The target is a cell division protein from Synergistales.

Target sequence: MKNPGSDHRAIVLGEQIFVDLWALLGFEGVVCEDPSSVGEILKTLLDGSVSLVVVEEGWFEKVPEFVRNRLSKMQKPVWVAFPGLKSSLG

Starting nanobody, numbered sequentially along the chain: QVQLVESGGGSVQAGGSLRLSCVASGDTDSILVAGWFRQAPGKEREGVAALLTREGRTYYADSVKGRFTVSLDNAKNTVYLQMNSLKPEDTALYYCAALAPLSGYSSLHGKSPYWGQGTQVTVSA

Here is the predicted structure of the unmutated complex.
């Protein structure tokens, strides 16, 4: 039986290195190395069980524009962006 | 525009305590995830603690569970990390992150929070 409270899942989505950053905290991670392939996993993210998706800014900008625009406007899951691990800190 | 300023670092003996602060300014009413990350010399940056602001759910690295507490003071737009029972292994540069919804953006450009310079925590044996 599925857990009735599982509609509160928070997911980190992106490249392995980004997912690993958050997985040490206990976040559920979904690895998608190629942003253009995100459509292959969207059904599992958009089934009503996920409330929040964390993505890396640079990775998400490489998602095809039509998909990116749709995802960024959603209320469930709500999508948030994290600055890149190497962005602008040089 | 969201700006983050970390403070509260310093030097402390093992077993001591410190409280880090991260003051957010700008459109802070929309912050959905607040987090603390750290980087020790020669190591990769790692997650320390995170707070999901709408649900109040917290996450902690196993190495800090029971010792560190993340919290948010909405009235001050400030994220805290209370660090107790500090160990030399906790020595690192600590960074905060505050993440807002992507709704309303056609692009991430200029909308993501910035990494600050961090605040140094040094724990001596």
């Amino acid at each position: 039986m599925k857990n009735p409270g599982s509609d509160h899942r928070a997911i980190v989505l992106g490249e392995q290195i980004f997912v690993d950053l958050w997985a040490l905290l206990g976040f559920e991670g979904v690895v998608c190395e190629d942003p253009s392939s995100v459509g292959e996993i969207l059904k599992t993210l958009l089934d009503g069980s996920v409330s929040l998706v964390v993505v890396e800014e640079g990775w998400f900008e490489k998602v095809p524009e039509f998909v990116r625009n749709r995802l960024s406007k959603m209320q469930k899951p709500v999508w948030v962006a994290f600055p890149g691990l190497k962005s602008s800190l040089g | 525009q969201v700006q983050l300023v970390e403070s509260g670092g310093g030097s402390v003996q093992a077993g001591g305590s410190l409280r880090l602060s991260c003051v957010a300014s700008g459109d802070t009413d929309s912050i959905l995830v607040a987090g603390w990350f750290r980087q020790a010399p020669g190591k990769e940056r790692e997650g320390v603690a995170a707070l999901l602001t709408r649900e109040g759910r917290t996450y902690y690295a196993d190495s800090v569970k029971g010792r560190f507490t993340v919290s948010l003071d909405n009235a001050k737009n400030t994220v805290y990390l209370q660090m107790n029972s500090l160990k030399p292994e906790d020595t690192a540069l600590y960074y905060c992150a505050a993440l807002a919804p992507l709704s309303g953006y056609s692009s991430l450009h200029g909308k993501s929070p910035y990494w600050g310079q961090g605040t140094q925590v040094t724990v001596s044996a």

All structures here are modeled, so every effect on binding is a prediction rather than a measurement.

## Mutant 1: CDR2 and CDR3

With Leu52→Ile, Tyr59→Glu and Leu102→Trp in the binder, predicted affinity falls sharply, and the model finds no reliable pose. Originally, binder Leu52 touches target Phe27 and Leu52, while Tyr59 covers target Leu25, Gly26 and Phe27. Leu102 nestles against target Phe60, Ser72 and the Trp79–Ala81 strand, forming a backbone hydrogen bond with Trp79. Glutamate may suit its nonpolar surroundings poorly, and tryptophan may be too bulky.

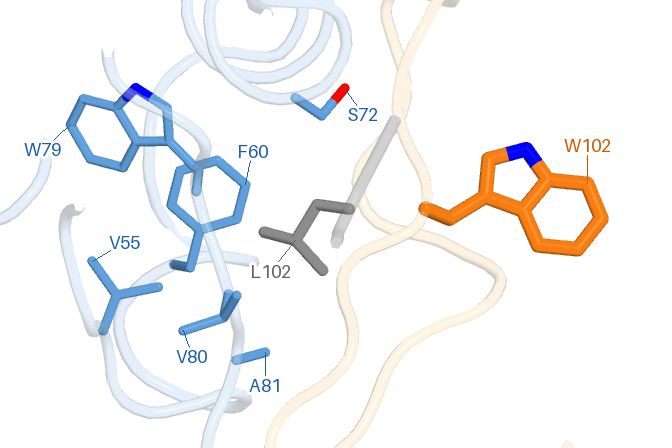
Leu102→Trp overlaid on the earlier pose, with the old side chain gray, the new one orange and target residues, including Phe60 and Trp79, blue. Here and below, any dashes link polar atoms that lie close in one sampled model; the description keeps to bonds found in a majority of the models.

## Mutant 2: positions 59, 99 and 112

Tyr59→Asp, Leu99→Ile and Ser112→Asn bring a large predicted loss, with no dependable pose. Leu99 normally lies against target Trp22, Val80, Phe82 and Pro83, whereas Ser112 only grazes target Glu57 and Ala81. Isoleucine stays hydrophobic but branches closer to the backbone, which could spoil the fit, as could losing the Tyr59 ring.

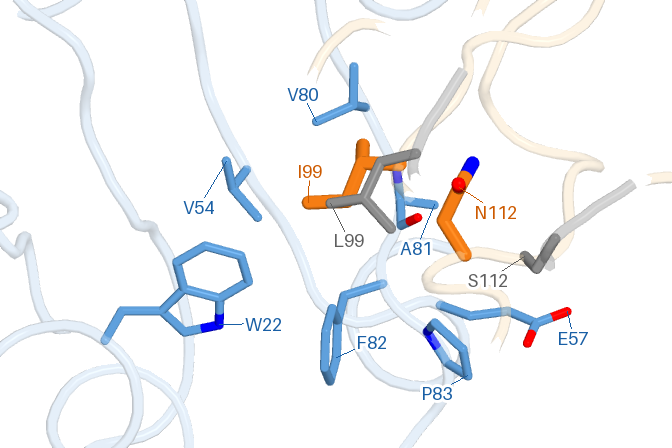
Leu99→Ile and Ser112→Asn overlaid on the earlier pose near target Trp22, Glu57 and Phe82.

## Mutant 3: two isoleucines and an aspartate

Leu32→Ile, Leu99→Ile and Tyr105→Asp are strongly disfavored by the calculation, which cannot place the binder convincingly. Leu32, in CDR1, rests on target Val78 and Val80, while Tyr105 has no consistent contact. Both leucines meet Val80, so reshaping them together may disturb packing along that strand.

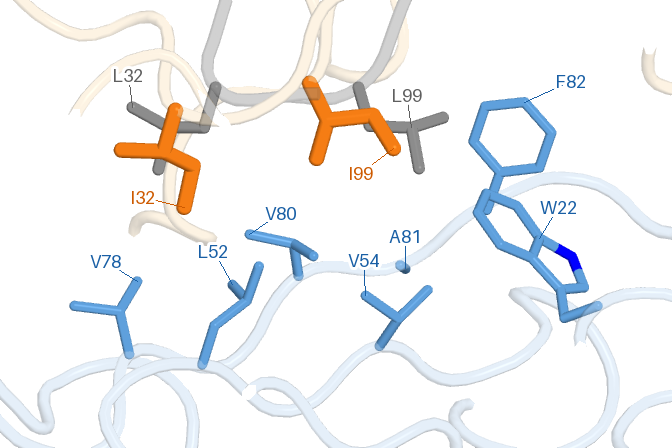
Leu99→Ile and Leu32→Ile near target Val78, Val80 and Phe82.

## Mutant 4: positions 57, 99 and 102

Predicted affinity is much lower with Arg57→His, Leu99→Tyr and Leu102→Gly, and no clear pose emerges. Arg57 originally touches target His8 and hydrogen-bonds to its backbone, which the shorter histidine may not reach. Tyrosine could crowd position 99, while glycine removes the side chain facing target Phe60.

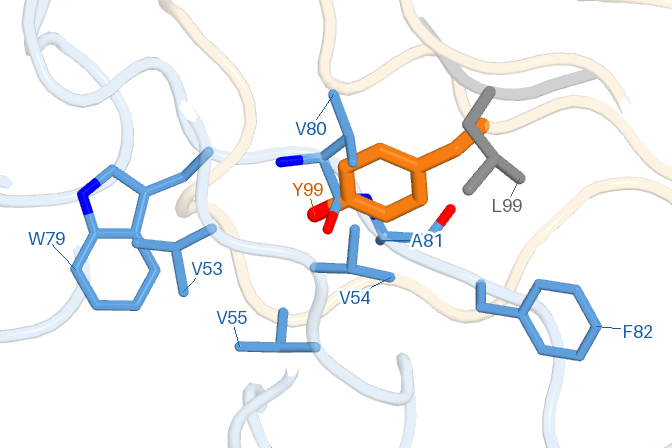
Leu99→Tyr overlaid on the earlier pose near target Val54, Val80 and Phe82.

## Mutant 5: three leucines

Combining Leu32→Phe, Leu102→Gly and Leu108→Lys gives a large predicted loss and an unresolved pose. Leu108 starts against target Glu57, Phe60 and Glu61, so lysine might pair with an acidic neighbor. Any such benefit is apparently outweighed, perhaps by the missing Leu102 side chain or the bulkier ring at 32.

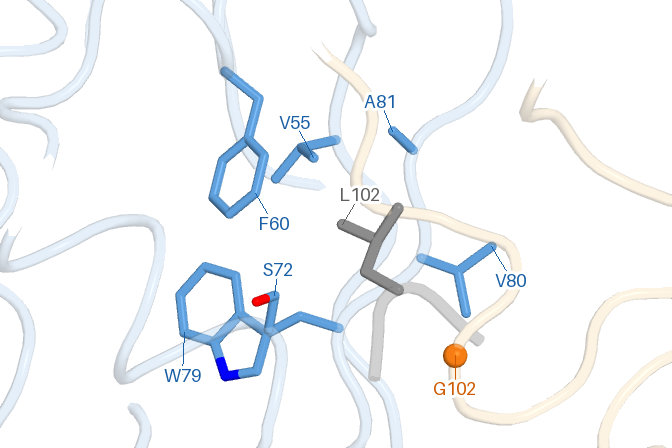
Leu102→Gly near target Phe60, Ser72 and Trp79.

## Mutant 6: positions 32, 104 and 108

With Leu32→Val, Gly104→Tyr and Leu108→Gly, predicted affinity rises, and all three substitutions carry forward in the best design so far. Val32 keeps target Val78 and trades Val80 for target Leu52, another nonpolar partner. Position 104 has no lasting contact before or after, and Gly108 gives up the leucine's contacts.

The pose also shifts. Binder Tyr60 gains a backbone hydrogen bond with target Leu25, and binder Pro113 meets target Phe82. Meanwhile, binder Val33 and Phe37 leave target Trp22, and Phe37 also leaves Leu21. This reseating may explain the gain, but no single substitution can be credited.

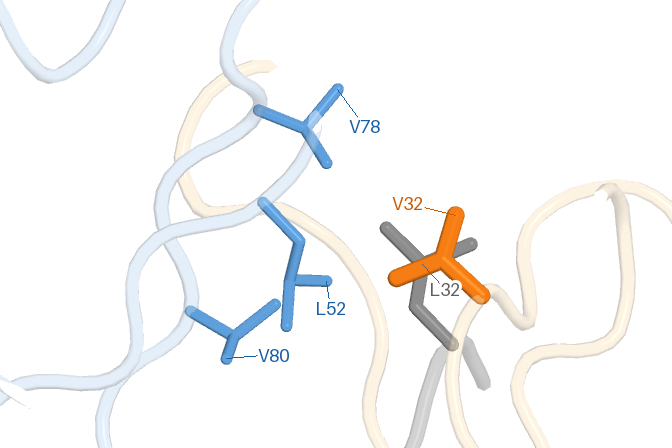
Leu32→Val beside target Leu52, Val78 and Val80.

## Mutant 7: positions 59, 102 and 112

Against the best design so far, Tyr59→Val, Leu102→Lys and Ser112→Met leave predicted affinity far lower and the pose uncertain. Valine offers less surface than tyrosine to target Leu25–Phe27. Lysine brings charge to where Leu102 meets target Phe60 and Trp79, probably a poor match. Ser112 only brushes target Ala81.

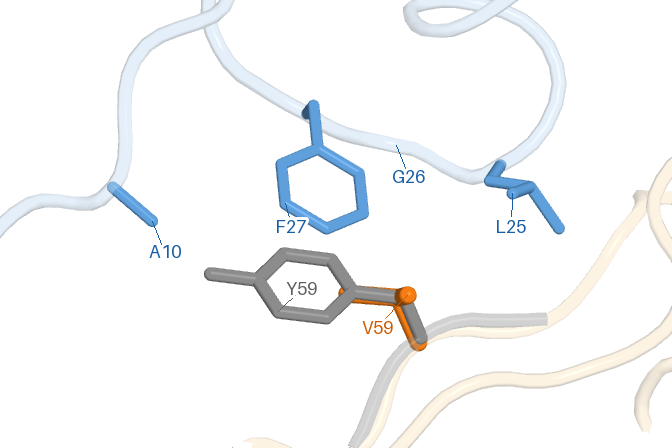
Tyr59→Val overlaid on the earlier pose near target Leu25, Gly26 and Phe27.

## Mutant 8: positions 59, 99 and 108

The calculation heavily disfavors Tyr59→Thr, Leu99→Val and Gly108→Asn, yielding no credible pose. Gly108 has no regular partner, but the other substitutions shorten side chains that do: Tyr59 on target Leu25–Phe27, and Leu99 on target Val80 and Phe82. Thinner coverage of both patches could be responsible.

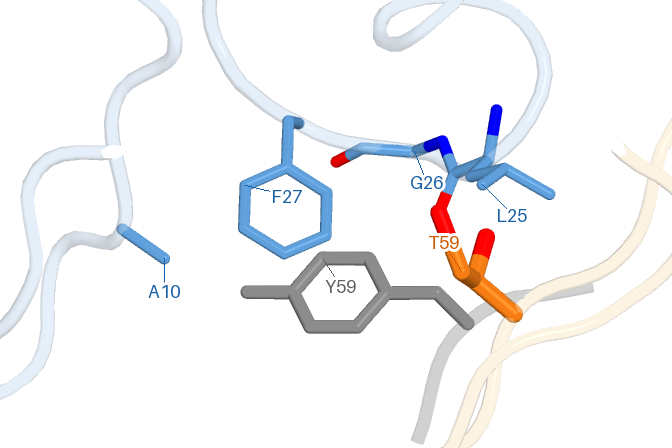
Tyr59→Thr beside target Leu25, Gly26 and Phe27.

## Mutant 9: positions 50, 101 and 110

Ala50→Ile, Pro101→Ile and Gly110→Asn produce a steep predicted loss, without a settled pose. Beforehand, Ala50 touches target Phe27, Pro101 sits on target Val78, and Gly110 skims target Glu57. Isoleucine may need more room than position 50 offers, and replacing proline and glycine could reshape CDR3.

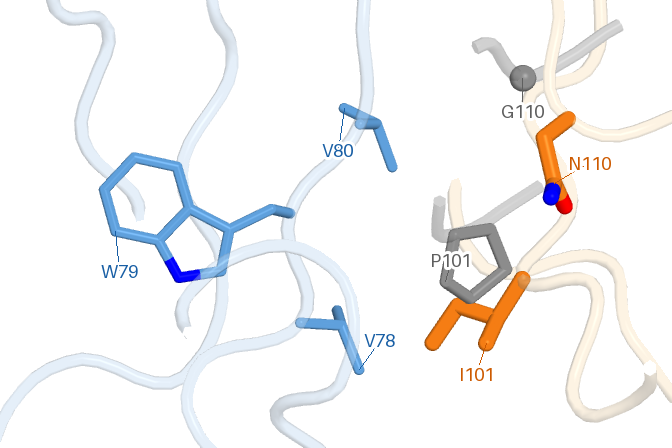
Pro101→Ile and Gly110→Asn overlaid on the earlier pose, with target Val78, Trp79 and Val80.

## Mutant 10: larger side chains

Predicted affinity drops steeply with Ala50→Leu, Tyr59→Trp and Ser112→Phe, and the binder's placement is unreliable. Ala50 and Tyr59 share target Phe27, so enlarging both may overfill that spot. Phenylalanine also adds bulk where Ser112 just reaches target Ala81.

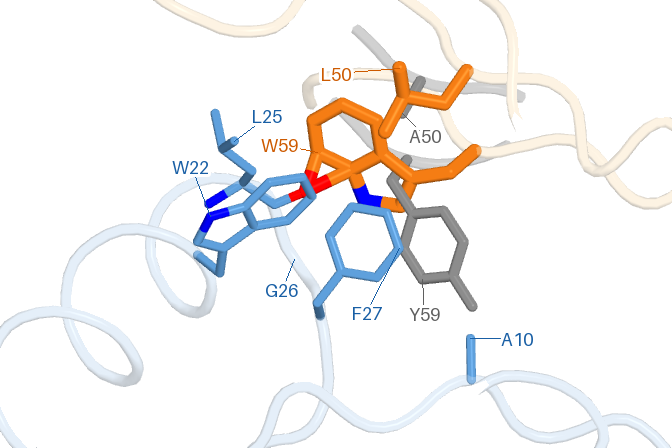
Tyr59→Trp and Ala50→Leu near target Trp22, Leu25 and Phe27.

## Mutant 11: within CDR3

For Pro101→Ala, His109→Gly and Gly110→Leu, the result is a large predicted loss with no trustworthy pose. The original contacts explain little: Pro101 meets target Val78, Gly110 grazes target Glu57, and His109 has no stable partner. Changing proline and glycine may instead alter the loop's preferred shape.

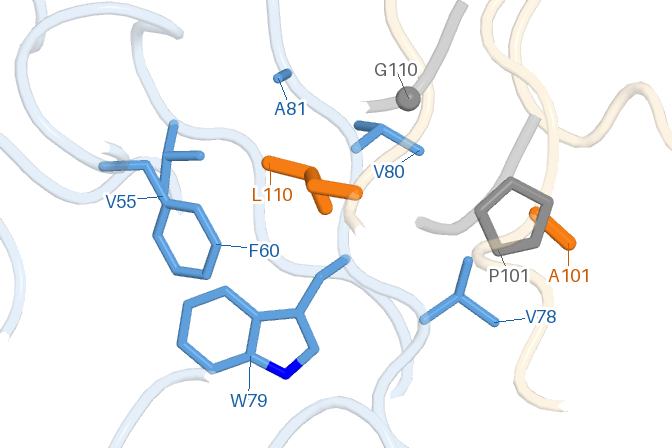
Pro101→Ala and Gly110→Leu, with target Phe60, Val78 and Trp79.

## Mutant 12: positions 33, 103 and 112

Val33→Leu, Ser103→Phe and Ser112→Thr deliver a predicted gain, and all three are kept in the best design so far. Ser103 touches target Lys73 and shares a backbone hydrogen bond with Ser72. Phe103 exchanges these for packing against target Phe60, Leu71, Ser72 and Trp79, a mostly hydrophobic cluster well suited to an aromatic ring.

Position 33 moves from target Leu52 to Trp22, while Thr112 still only brushes target Ala81. Elsewhere, binder Leu52 gains contact with target Leu52, and Leu102 loses target Ser72. The new ring is a plausible contributor, though its effect is not isolated.

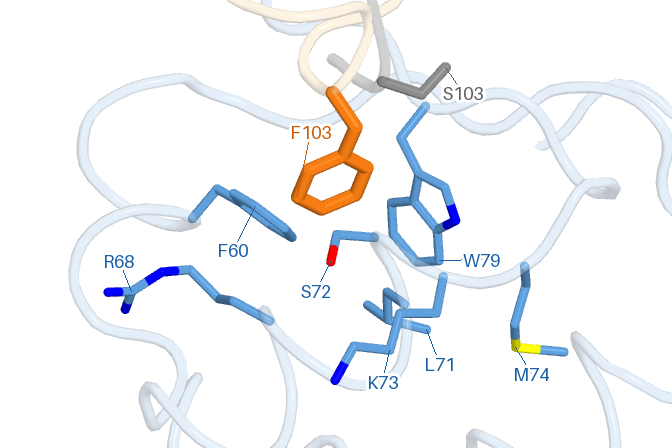
Ser103→Phe among target Phe60, Leu71, Ser72 and Trp79.

## Mutant 13: positions 57, 102 and 103

With Arg57→Pro, Leu102→Asn and Phe103→Met, predicted affinity falls a long way, and no firm pose remains. Arg57 by now hardly reaches target His8, but Leu102 and Phe103 both press on target Phe60 and Trp79. Polar asparagine and flexible methionine probably match those rings less well.

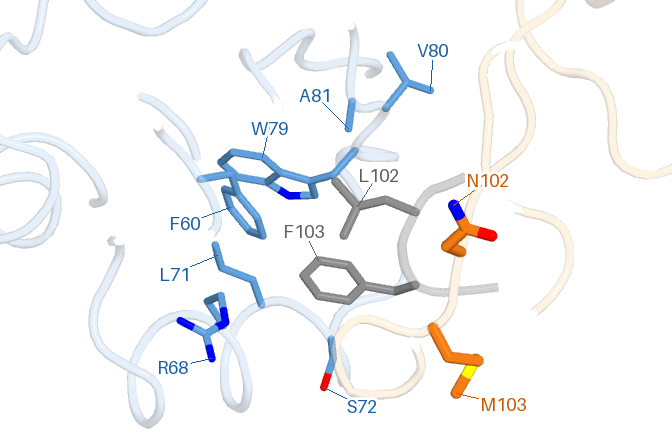
Phe103→Met and Leu102→Asn overlaid on the earlier pose near target Phe60 and Trp79.

## Mutant 14: positions 59, 99 and 103

Predicted affinity is lower for Tyr59→Asp, Leu99→Val and Phe103→Trp. Asp59 only skims the target Leu25–Phe27 patch that tyrosine covers, while Val99 retains target Val80 and Phe82. Trp103 leaves the hydrophobic cluster, perhaps because it is too large, for target Lys73, Gln75 and a backbone hydrogen bond with Ser72.

Binder Glu55 and Leu102 pick up target Ser51 and Ser72, respectively, and Val32 loses target Leu52. The new contacts apparently do not repay the lost nonpolar packing.

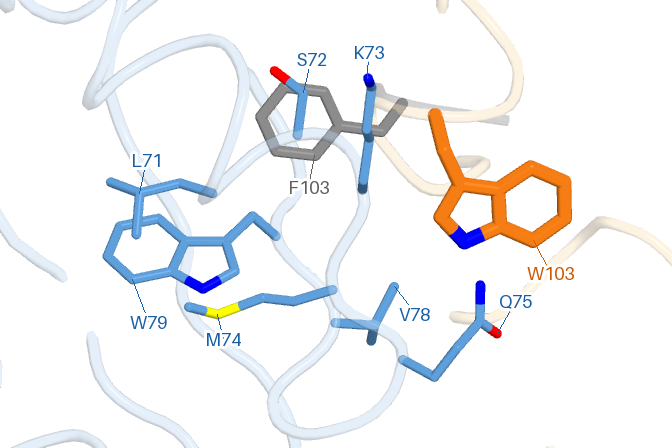
Phe103→Trp near target Ser72, Lys73 and Gln75.

## Mutant 15: positions 59, 103 and 112

Tyr59→Met, Phe103→Tyr and Thr112→Ile are strongly disfavored by the calculation. The pose shifts, and none of the new residues holds a consistent contact, leaving the target patches around Phe27 and Phe60 without these partners. Binder Val32 loses its contacts and binder Tyr60 its hydrogen bond, although framework Phe37 gains target Leu21 and Leu25. Tyrosine's hydroxyl may suit position 103 poorly, but the rearrangement obscures individual effects.

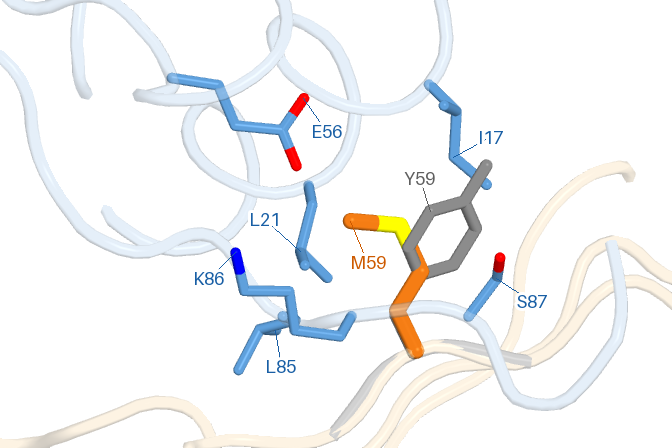
Tyr59→Met with the earlier binder overlaid on the new pose, showing target Ile17, Leu21 and Leu85.

## Mutant 16: positions 32, 59 and 103

Val32→Leu, Tyr59→Asp and Phe103→Lys cause a large predicted loss and leave the pose undetermined. Val32 sits on target Leu52 and Val78, and leucine here is compatible with the starting pose. The likelier problem is putting charges in place of the rings that cover target Phe27 and the Phe60–Trp79 cluster.

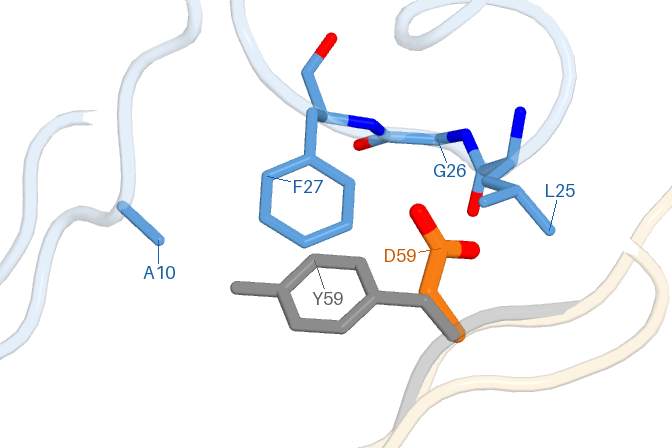
Tyr59→Asp overlaid on the earlier pose near target Leu25, Gly26 and Phe27.

## What the predictions favor

The best design overall is mutant 12, with a confidently modeled interface and much higher predicted affinity than the start. It carries Leu32→Val, Val33→Leu, Ser103→Phe, Gly104→Tyr, Leu108→Gly and Ser112→Thr.

Final sequence: QVQLVESGGGSVQAGGSLRLSCVASGDTDSIVLAGWFRQAPGKEREGVAALLTREGRTYYADSVKGRFTVSLDNAKNTVYLQMNSLKPEDTALYYCAALAPLFYYSSGHGKTPYWGQGTQVTVSA

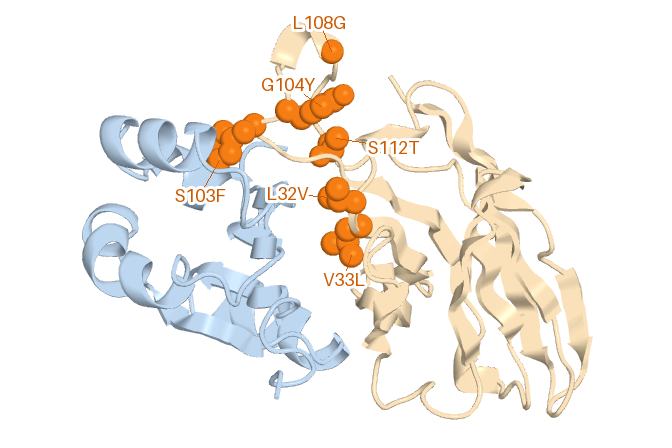
The final complex, with the target pale blue, the binder pale orange and substituted side chains as orange spheres.

The predictions favor closely fitted hydrophobic side chains. In CDR3, that means Leu102 and Phe103 against target Phe60 and Trp79, Leu99 on target Val80 and Phe82, and Pro101 on target Val78. Binder Phe37, Pro113 and Trp115 also gather around target Phe82. CDR1 supplies a compact Val32 for target Leu52 and Val78, and Leu33 for target Trp22, while CDR2's Tyr59 covers target Leu25–Phe27.

Polar contacts complete the modeled interface. Backbone hydrogen bonds join binder Tyr60 to target Leu25 and binder Leu102 to target Trp79. Binder Glu55 hydrogen-bonds to target Ser51, and binder Lys111 forms a salt bridge with target Glu57.

Every mutant replacing Tyr59, Leu99, Pro101, Leu102 or Phe103 is disfavored, though always with other substitutions alongside. The calculations therefore favor keeping these residues and avoiding charge, truncation or extra bulk in their place.